# Mutating a nanobody against a ChrR-like cupin protein

The target is a ChrR-like cupin domain-containing protein from Roseobacteraceae.

Target sequence: MTILKTSCRSFLPMLIAVGLLAQPVSADSHVGNAAVALADAVFQPFGDTPIEIAVLNGNPQTGPSAVLLKFPPNFPGAMHTHTHGYHAVVISGGSKHWIAGQSEEDVPLQRPGDYWYQIGGEAHQDSFPTDVPTIIYVQFEGPLDVEPAE

Starting nanobody, numbered sequentially rather than by an antibody scheme: QLQLQESGPGLVKPSETLSLTCTVSGGSNPFVFQKWGWIRQPPGKGLEWIGHISFSRRTKYNPSLENRVTISVDTSKNQFSLKLSSVTAADTAVYYCARPPLGGPRPGDFDYRGQGTLVTVSS

Computed backbone of the complex, before any changes:
């Protein structure tokens, strides 16, 4: 009885319920060759945001990674930074991307197939002004972080 | 049902290091795609942000404290910690561990916090 349970924790009903609602981010990620059909991608909540993330390759906690991000319709985003840069391609829906000093009106709506690169450390914002969810492929060049910016 | 629980000594001598631990329980994926941090409230004053650590271990600290603060994570224990070195009476406060919004507005905003623990700096 020592290996299979923590004797000071008796949360069986709660752990089962929680386990049924979400999958671990890195459970299906591995180093090496990978192929994932879009319909089979496993999305999970991105923290406390309405954004969802599916890890395709690598581990965004520890290093470079390839992910899908899924945004709700008409998501306005907020100005932010990442320590490391990223490559991005619109998979479905549409997005606008701008850096500090620009505005949403200054930039075009990006469509499926369109690509952009964002350098690390630079404040930027993304909005998703479509009536359907938007999915973006992102390749992060290093561990993912997010900090608010102006 | 996320729960945050502060632990550590309630009394610290001047010039020593204040050390607190926060145990995180409940919620799904508590250390995946989240930030965790510390705030404090000195007697008779407002809340003061101390700092936070992201899931990728990058830290951000209040500039007024940054030369004395270390925040770290032990995911195997579902814990994160605060060390504040070289304390003085001015560091007497109720200390809270907290969860700031991931992509939220400003450093120091939070959506969950613990009950708080009083730490007194005294001889």
């Amino acid at each position: 009885m020592t290996i299979l349970k923590t004797s000071c924790r008796s949360f069986l009903p709660m752990l089962i319920a929680v386990g049924l609602l979400a999958q671990p981010v890195s459970a299906d990620s591995h180093v090496g060759n990978a192929a994932v059909a879009l319909a089979d991608a496993v999305f999970q909540p991105f923290g406390d945001t309405p954004i969802e993330i599916a890890v395709l390759n690598g581990n965004p906690q520890t290093g470079p990674s390839a992910v899908l991000l899924k945004f709700p319709p008409n998501f306005p985003g907020a100005m932010h930074t990442h320590t490391h840069g990223y490559h991005a391609v619109v998979i479905s829906g549409g997005s606008k991307h701008w850096i500090a000093g620009q505005s949403e009106e200054d930039v075009p709506l990006q469509r499926p197939g369109d690509y952009w690169y964002q350098i690390g450390g630079e404040a930027h914002q993304d909005s998703f002004p479509t009536d359907v969810p938007t999915i973006i492929y992102v390749q992060f060049e290093g561990p993912l972080d997010v900090e608010p910016a102006e | 049902q996320l729960q945050l629980q502060e632990s550590g000594p309630g009394l610290v001598k001047p010039s020593e290091t204040l050390s607190l631990t926060c145990t995180v329980s409940g919620g799904s994926n508590p250390f995946v795609f989240q930030k965790w941090g510390w705030i404090r409230q000195p007697p008779g004053k407002g809340l003061e942000w101390i700092g936070h650590i992201s899931f990728s271990r990058r830290t951000k600290y209040n500039p007024s404290l940054e030369n004395r603060v270390t925040i770290s994570v032990d995911t195997s224990k579902n814990q994160f910690s605060l060390k504040l070195s070289s304390v003085t009476a001015a560091d007497t406060a109720v200390y809270y561990c907290a969860r700031p919004p991931l992509g939220g507005p400003r450093p120091g905003d939070f959506d969950y916090r613990g009950q708080g623990t009083l730490v007194t700096v005294s001889s």

All structures and binding outcomes here are predictions, with no experimental measurements behind them.

## Candidate 1: Ser54Asp and Ser56Asn

In the binder's CDR2, Ser54 grazes target Asp145, while Ser56 rests against target Pro143 and hydrogen-bonds to the Leu144 backbone. Do these mutations undermine the template, meaning the best design so far?

Prediction: Yes, severely, and the starting design stays. No reliable binding arrangement emerges. Asp54 may be repelled by target Asp145 and Glu147, though Asn56 could also be responsible.

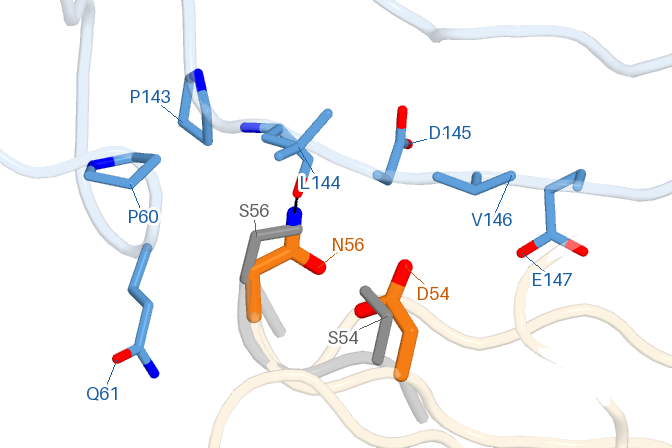
Ser54Asp and Ser56Asn near target Pro143 through Glu147, with old side chains gray, new ones orange and target residues blue. Each close-up shows one of several predicted models, with close polar atoms joined by dashes; the text follows the consensus of the predictions, so the two can differ.

## Candidate 2: Ser54Asn and Gly104Phe

Binder Ser54 only brushes target Asp145, and Gly104 in CDR3 just reaches target Pro148. Is this variant expected to bind worse?

Prediction: No, better, and it becomes the template. Asn54 lies against target Asp145 and hydrogen-bonds to Glu147 and the Val146 backbone. Phe104 meets target Thr49, Ile51, His80 and Val146, and binder Arg99 gains a salt bridge to target Asp48. A neutral hydrogen-bond donor at 54 plausibly suits this acidic loop, but either mutation could supply the gain.

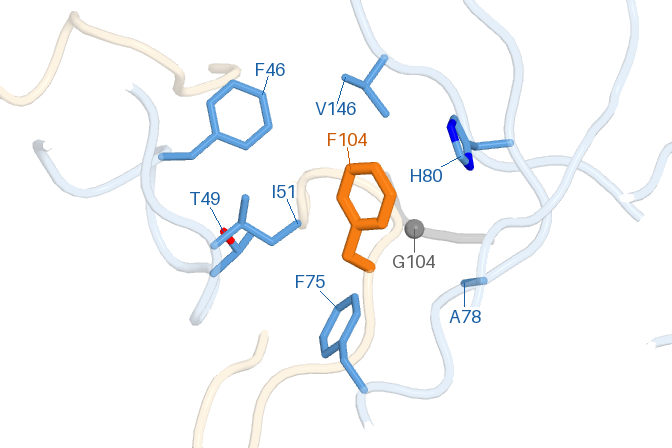
Gly104Phe near target Thr49, Ile51, His80 and Val146, with the old binder overlaid on the new pose.

## Candidate 3: Gln34Val and Arg106Leu

Gln34 in CDR1 sits against target Gly47. Arg106 in CDR3 contacts target Asp48 and hydrogen-bonds to its backbone. Should this count as a predicted gain-of-binding variant?

Prediction: No, it loses heavily, and the template stays. The binder cannot be placed with confidence. Leucine's side chain cannot donate arginine's hydrogen bond, and branched valine may fit CDR1 poorly.

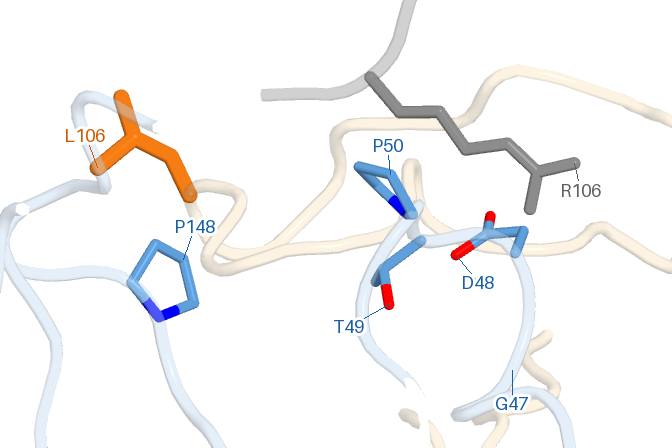
Arg106Leu near target Asp48 and Thr49, with the variant overlaid on the template's pose.

## Candidate 4: Ser56Trp and Asp109Arg

Binder Ser56 hydrogen-bonds to the backbone of target Leu144, whereas Asp109 in CDR3 has no lasting target contact. Do these mutations sacrifice modelled binding strength?

Prediction: Yes, a great deal, so neither is kept. No convincing complex forms. Tryptophan may be too bulky so close to the target backbone, and the charge reversal could separately disturb CDR3.

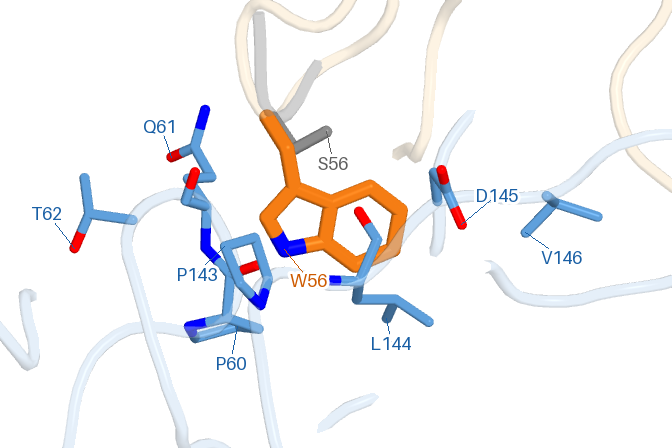
Ser56Trp near target Gln61, Pro143 and Leu144, with the variant placed in the template's pose.

## Candidate 5: Phe104Ala and Pro107Asn

In CDR3, Phe104 lies against target Thr49, Ile51, His80 and Val146, while Pro107 makes no consistent contact. Do these mutations give the target a stronger predicted partner?

Prediction: Yes, a stronger partner, and both carry forward. Ala104 skims target Pro148, and Asn107 lightly meets Glu147 and Pro148. Binder Ser56 regains contact with target Pro143, while binder Arg99 eases away from target Asp48. The phenylalanine's broad contacts appear dispensable in this pairing. The faint new contacts hardly explain the gain, which may reflect loop shape.

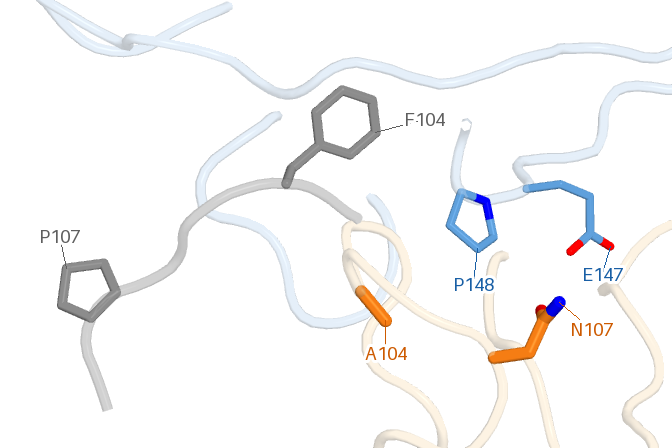
Phe104Ala and Pro107Asn near target Glu147 and Pro148, with the old binder overlaid on the new pose.

## Candidate 6: Lys35Val and Arg99Thr

Lys35 in CDR1 hydrogen-bonds to the backbone of target Val146, and Arg99 in CDR3 grazes target Asp48. Is computed binding increased, decreased or unchanged?

Prediction: Decreased, sharply, and the template stays. The binder's placement becomes uncertain. Valine cannot make lysine's hydrogen bond, and both mutations remove positive charge near acidic loops, so either may contribute.

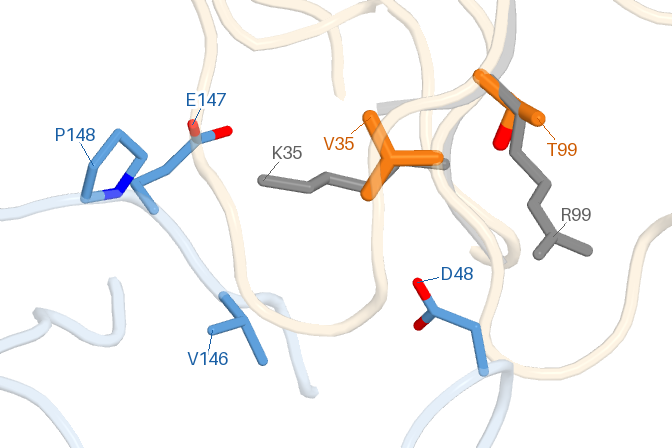
Lys35Val and Arg99Thr near target Asp48, Val146 and Glu147, with the variant overlaid on the template's pose.

## Candidate 7: Asn54Phe

Binder Asn54 contacts target Asp145 and hydrogen-bonds to Glu147 and the Val146 backbone. Does phenylalanine undermine what the template already does well?

Prediction: Yes, badly, so Asn54 stays. No trustworthy pose remains. This single mutation isolates position 54, where a large nonpolar ring probably crowds the target loop while leaving its hydrogen-bond acceptors unsatisfied.

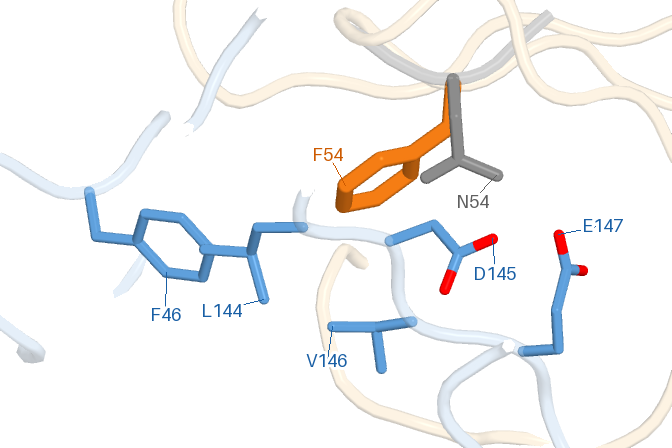
Asn54Phe beside target Asp145, Val146 and Glu147.

## Candidate 8: Leu102Lys and Pro105Met

In CDR3, Leu102 nestles against target Phe46 and Thr49, and its backbone hydrogen-bonds to Asp48. Binder Pro105 brushes target Pro148 and Ala149. Is this variant expected to bind worse?

Prediction: Yes, far worse, and both mutations are dropped. The complex is no longer well defined. Burying lysine's charge against target Phe46 is a likely cost, although losing proline's rigidity may also matter.

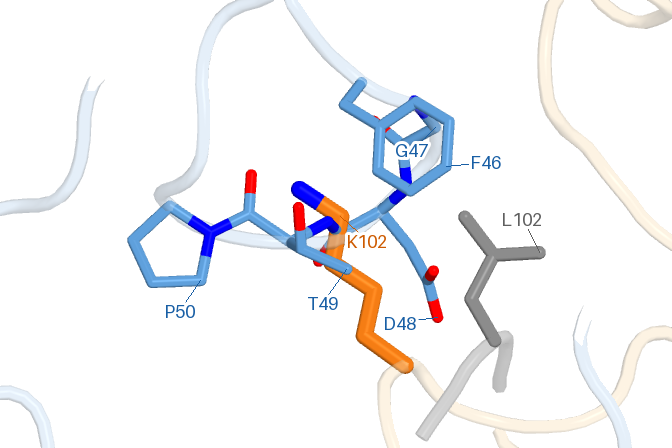
Leu102Lys near target Phe46, Asp48 and Thr49, with the variant placed in the template's pose.

## Candidate 9: Arg58Gln and Arg99His

Arg58 in CDR2 touches and hydrogen-bonds to target Thr83 and forms a salt bridge with Asp145. Binder Arg99 just reaches target Asp48. Should this count as a predicted gain-of-binding variant?

Prediction: No, the loss is large, and the template stands. No dependable binding geometry appears. Glutamine is neutral and histidine mostly so, which suggests weakened attraction to the target's aspartates.

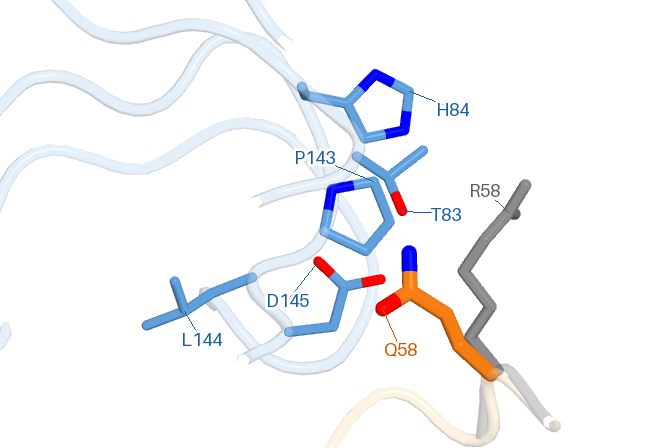
Arg58Gln near target Thr83 and Asp145, with the variant overlaid on the template's pose.

## Candidate 10: Phe33Met and Ser56Val

Phe33 in CDR1 sits among target Gln44, Phe46, Ile53 and Pro60 and shares a backbone hydrogen bond with Gly47. Binder Ser56 contacts target Pro143 and bonds to the Leu144 backbone. Do these mutations sacrifice modelled binding strength?

Prediction: Yes, substantially, and neither carries forward. The binder finds no convincing position. Flexible methionine may fill the hydrophobic patch less well than a flat ring, and valine lacks serine's hydroxyl. Their effects cannot be separated here.

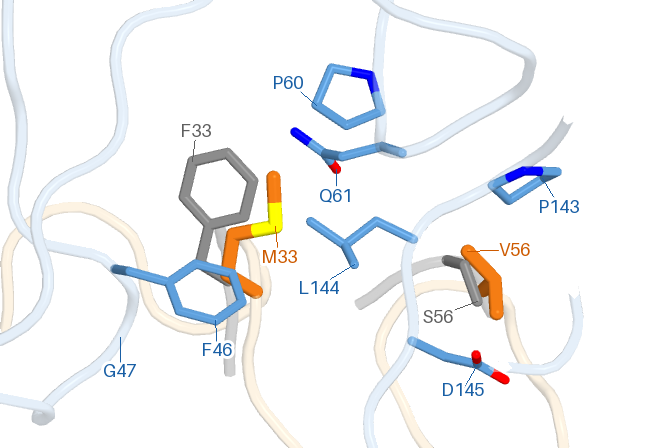
Phe33Met and Ser56Val near target Phe46, Gly47, Pro60, Pro143 and Leu144.

## Candidate 11: Pro101Leu

Pro101 in CDR3 makes only glancing contact with target Asp48. Does leucine give the target a stronger predicted partner?

Prediction: No, a weaker one, so Pro101 stays. Leu101 touches target Asp48 just as lightly, while binder Ser56 loses its contact with target Pro143. The local contacts do not explain the decline, though proline may help hold CDR3 in shape.

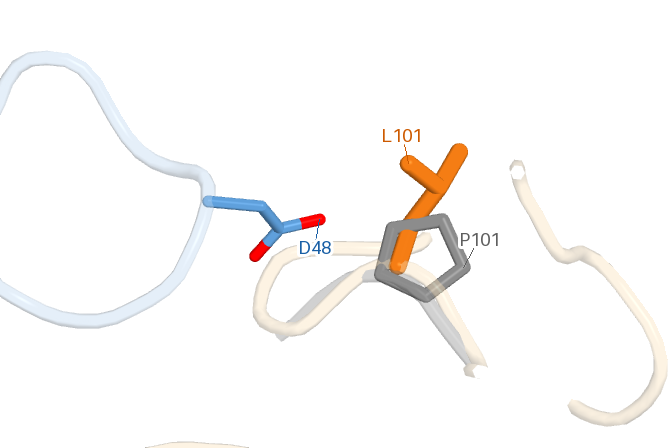
Pro101Leu beside target Asp48.

## Candidate 12: Ala104Gly and Asn107Pro

These mutations restore the starting CDR3. Binder Ala104 grazes target Pro148, and binder Asn107 grazes target Glu147 and Pro148. Is computed binding increased, decreased or unchanged?

Prediction: Decreased, and the template is retained. Gly104 still brushes target Pro148, but Pro107 has no persistent contact. Binder Arg99 settles against target Asp48, and binder Ser56 leaves target Pro143. Since Asn54 is present in both designs, the Ala104 and Asn107 pair adds something of its own, perhaps through loop conformation.

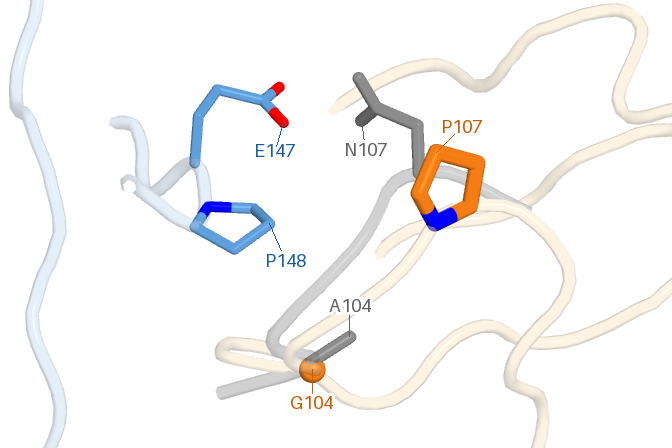
Ala104Gly and Asn107Pro near target Glu147 and Pro148.

## Candidate 13: Ser56Met and Arg99Tyr

Binder Ser56 meets target Pro143 and hydrogen-bonds to the Leu144 backbone, while binder Arg99 skims target Asp48. Do these mutations undermine what the template does well?

Prediction: Yes, severely, and both are discarded. No reliable complex emerges. Methionine may crowd a site suited to serine, and tyrosine removes a positive charge near target Asp48.

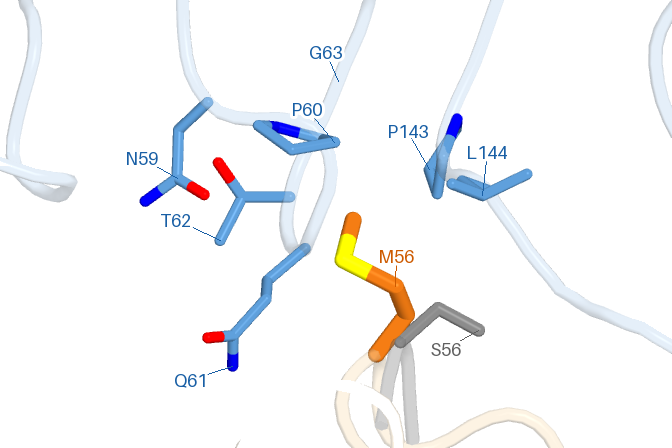
Ser56Met near target Gln61, Pro143 and Leu144, with the variant overlaid on the template's pose.

## Candidate 14: Asn54Leu

Binder Asn54 rests on target Asp145, with hydrogen bonds to Glu147 and the Val146 backbone. Is the leucine variant expected to bind worse?

Prediction: Yes, far worse, so Asn54 remains. The binder's position is left unresolved. Leucine is close to asparagine in size but nonpolar, which suggests that this position depends on hydrogen bonding as well as fit.

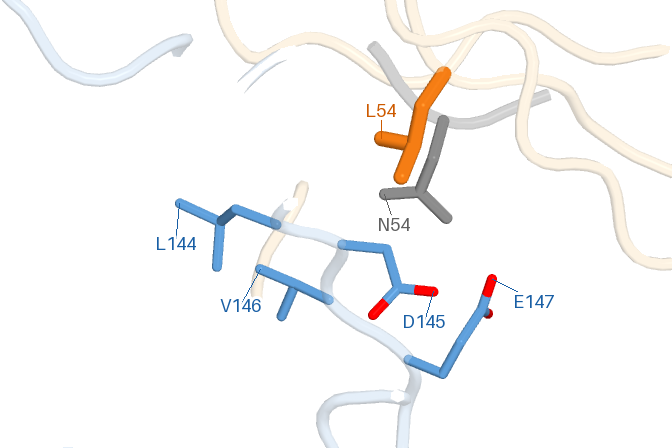
Asn54Leu near target Asp145, Val146 and Glu147, with the variant placed in the template's pose.

## Candidate 15: Pro105Arg

Pro105 in CDR3 lightly touches target Pro148 and Ala149. Should the arginine version count as a predicted gain-of-binding variant?

Prediction: Yes, it gains, and it becomes the template. Arg105 keeps those light contacts and also just reaches target Glu150. Binder Phe55 gains contact with target Asp145, while binder Phe33 loses target Gln44. Attraction to the acidic end of the target is a plausible reason, although no salt bridge to Glu150 appears.

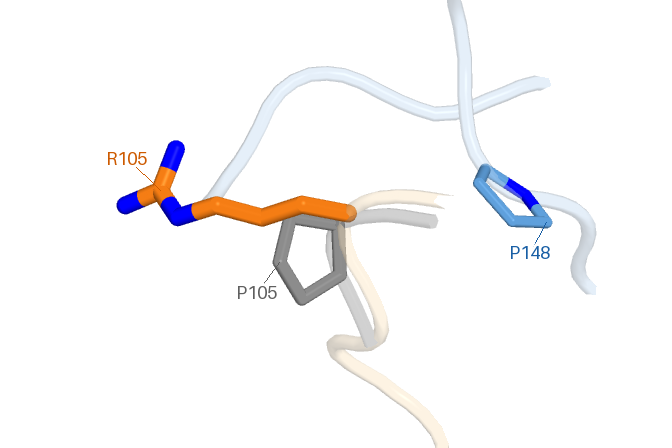
Pro105Arg beside target Pro148.

## Candidate 16: Phe31Gln and Arg99Lys

Phe31 in CDR1 grazes target Gln61, and binder Arg99 grazes target Asp48. Do these mutations sacrifice modelled binding strength?

Prediction: Yes, a great deal, and the template stays. Gln31 has no stable contact, and binder Phe55 loses target Asp145 and Val146. Yet Lys99 forms a salt bridge with target Asp48, binder Ser56 meets target Gln61 and bonds to the Leu144 backbone, and binder Leu102 reaches target Val146. These mixed changes do not explain so large a loss. Phe31 may support the binder's own loop structure.

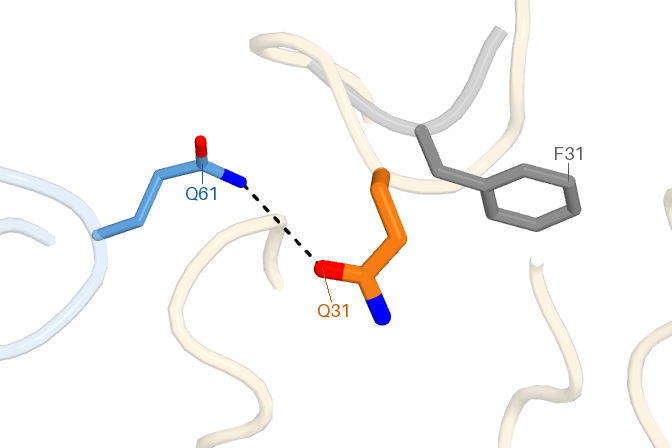
Phe31Gln beside target Gln61.

## Candidate 17: Arg105Trp

Binder Arg105 brushes target Pro148, Ala149 and Glu150. Does tryptophan give the target a stronger predicted partner?

Prediction: No, a much weaker one, so Arg105 stays. Trp105 skims only target Pro148, although binder Phe33 regains target Gln44. Arginine outperforms both proline and tryptophan here, suggesting that a flexible positive side chain is more useful than bulk.

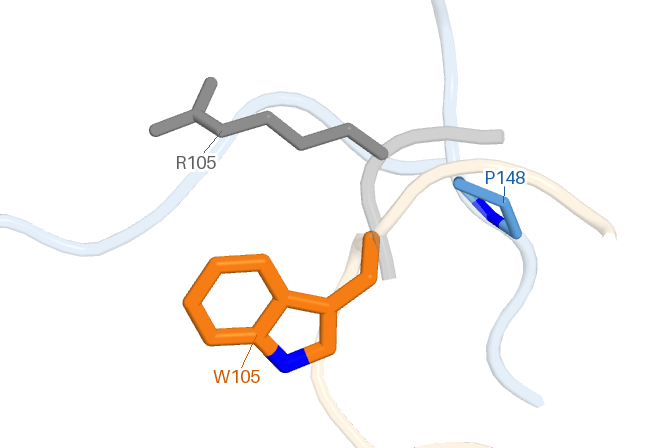
Arg105Trp beside target Pro148.

## The final design

The best design is candidate 15, which carries Ser54Asn, Gly104Ala, Pro105Arg and Pro107Asn relative to the start. It is predicted to bind far better than the starting nanobody, and its interface is modelled with confidence.

Final sequence: QLQLQESGPGLVKPSETLSLTCTVSGGSNPFVFQKWGWIRQPPGKGLEWIGHINFSRRTKYNPSLENRVTISVDTSKNQFSLKLSSVTAADTAVYYCARPPLGARRNGDFDYRGQGTLVTVSS

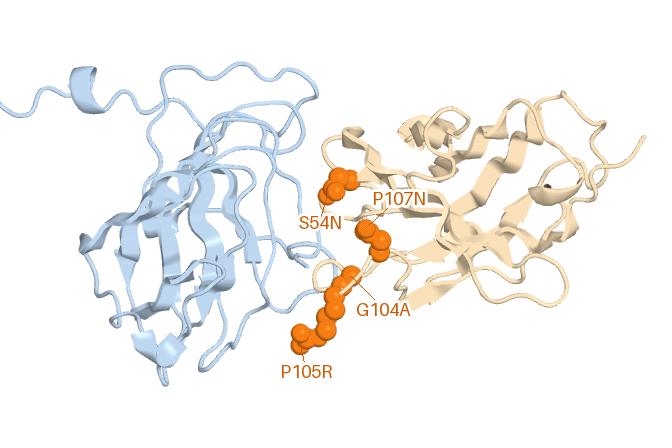
The final complex, with the target pale blue, the binder pale orange and side chains that differ from the start as orange spheres.

## What this target wants from a binder

The predictions favor hydrophobic side chains around target Phe46. Binder Phe33 covers target Phe46, Ile53 and Pro60, with its backbone bonded to Gly47, which binder Gln34 also touches. Binder Phe55 spans target Phe46 and Leu144 through Val146, and binder Leu102 meets target Phe46 and Thr49.

Along the acidic stretch from target Asp145 to Glu150, they favor hydrogen-bond donors and positive charge. Single mutations give the clearest support for a small neutral amide at binder position 54 and arginine at 105. Binder Lys35, His52 and Lys60 gather around target Glu147, while binder Ser56 and Arg58 meet target Pro143 and Thr83 respectively. In CDR3, Pro101 and the pairing of Ala104 with Asn107 are preferred despite their sparse contacts.

The predictions argue against large nonpolar residues at binder position 54 and tryptophan at 105. Every candidate replacing binder Ser56 or Arg99 also fares far worse, as do those with aspartate at 54, lysine at 102 or no positive charge at 35 or 58. Those warnings are less certain, because each comes from paired mutations.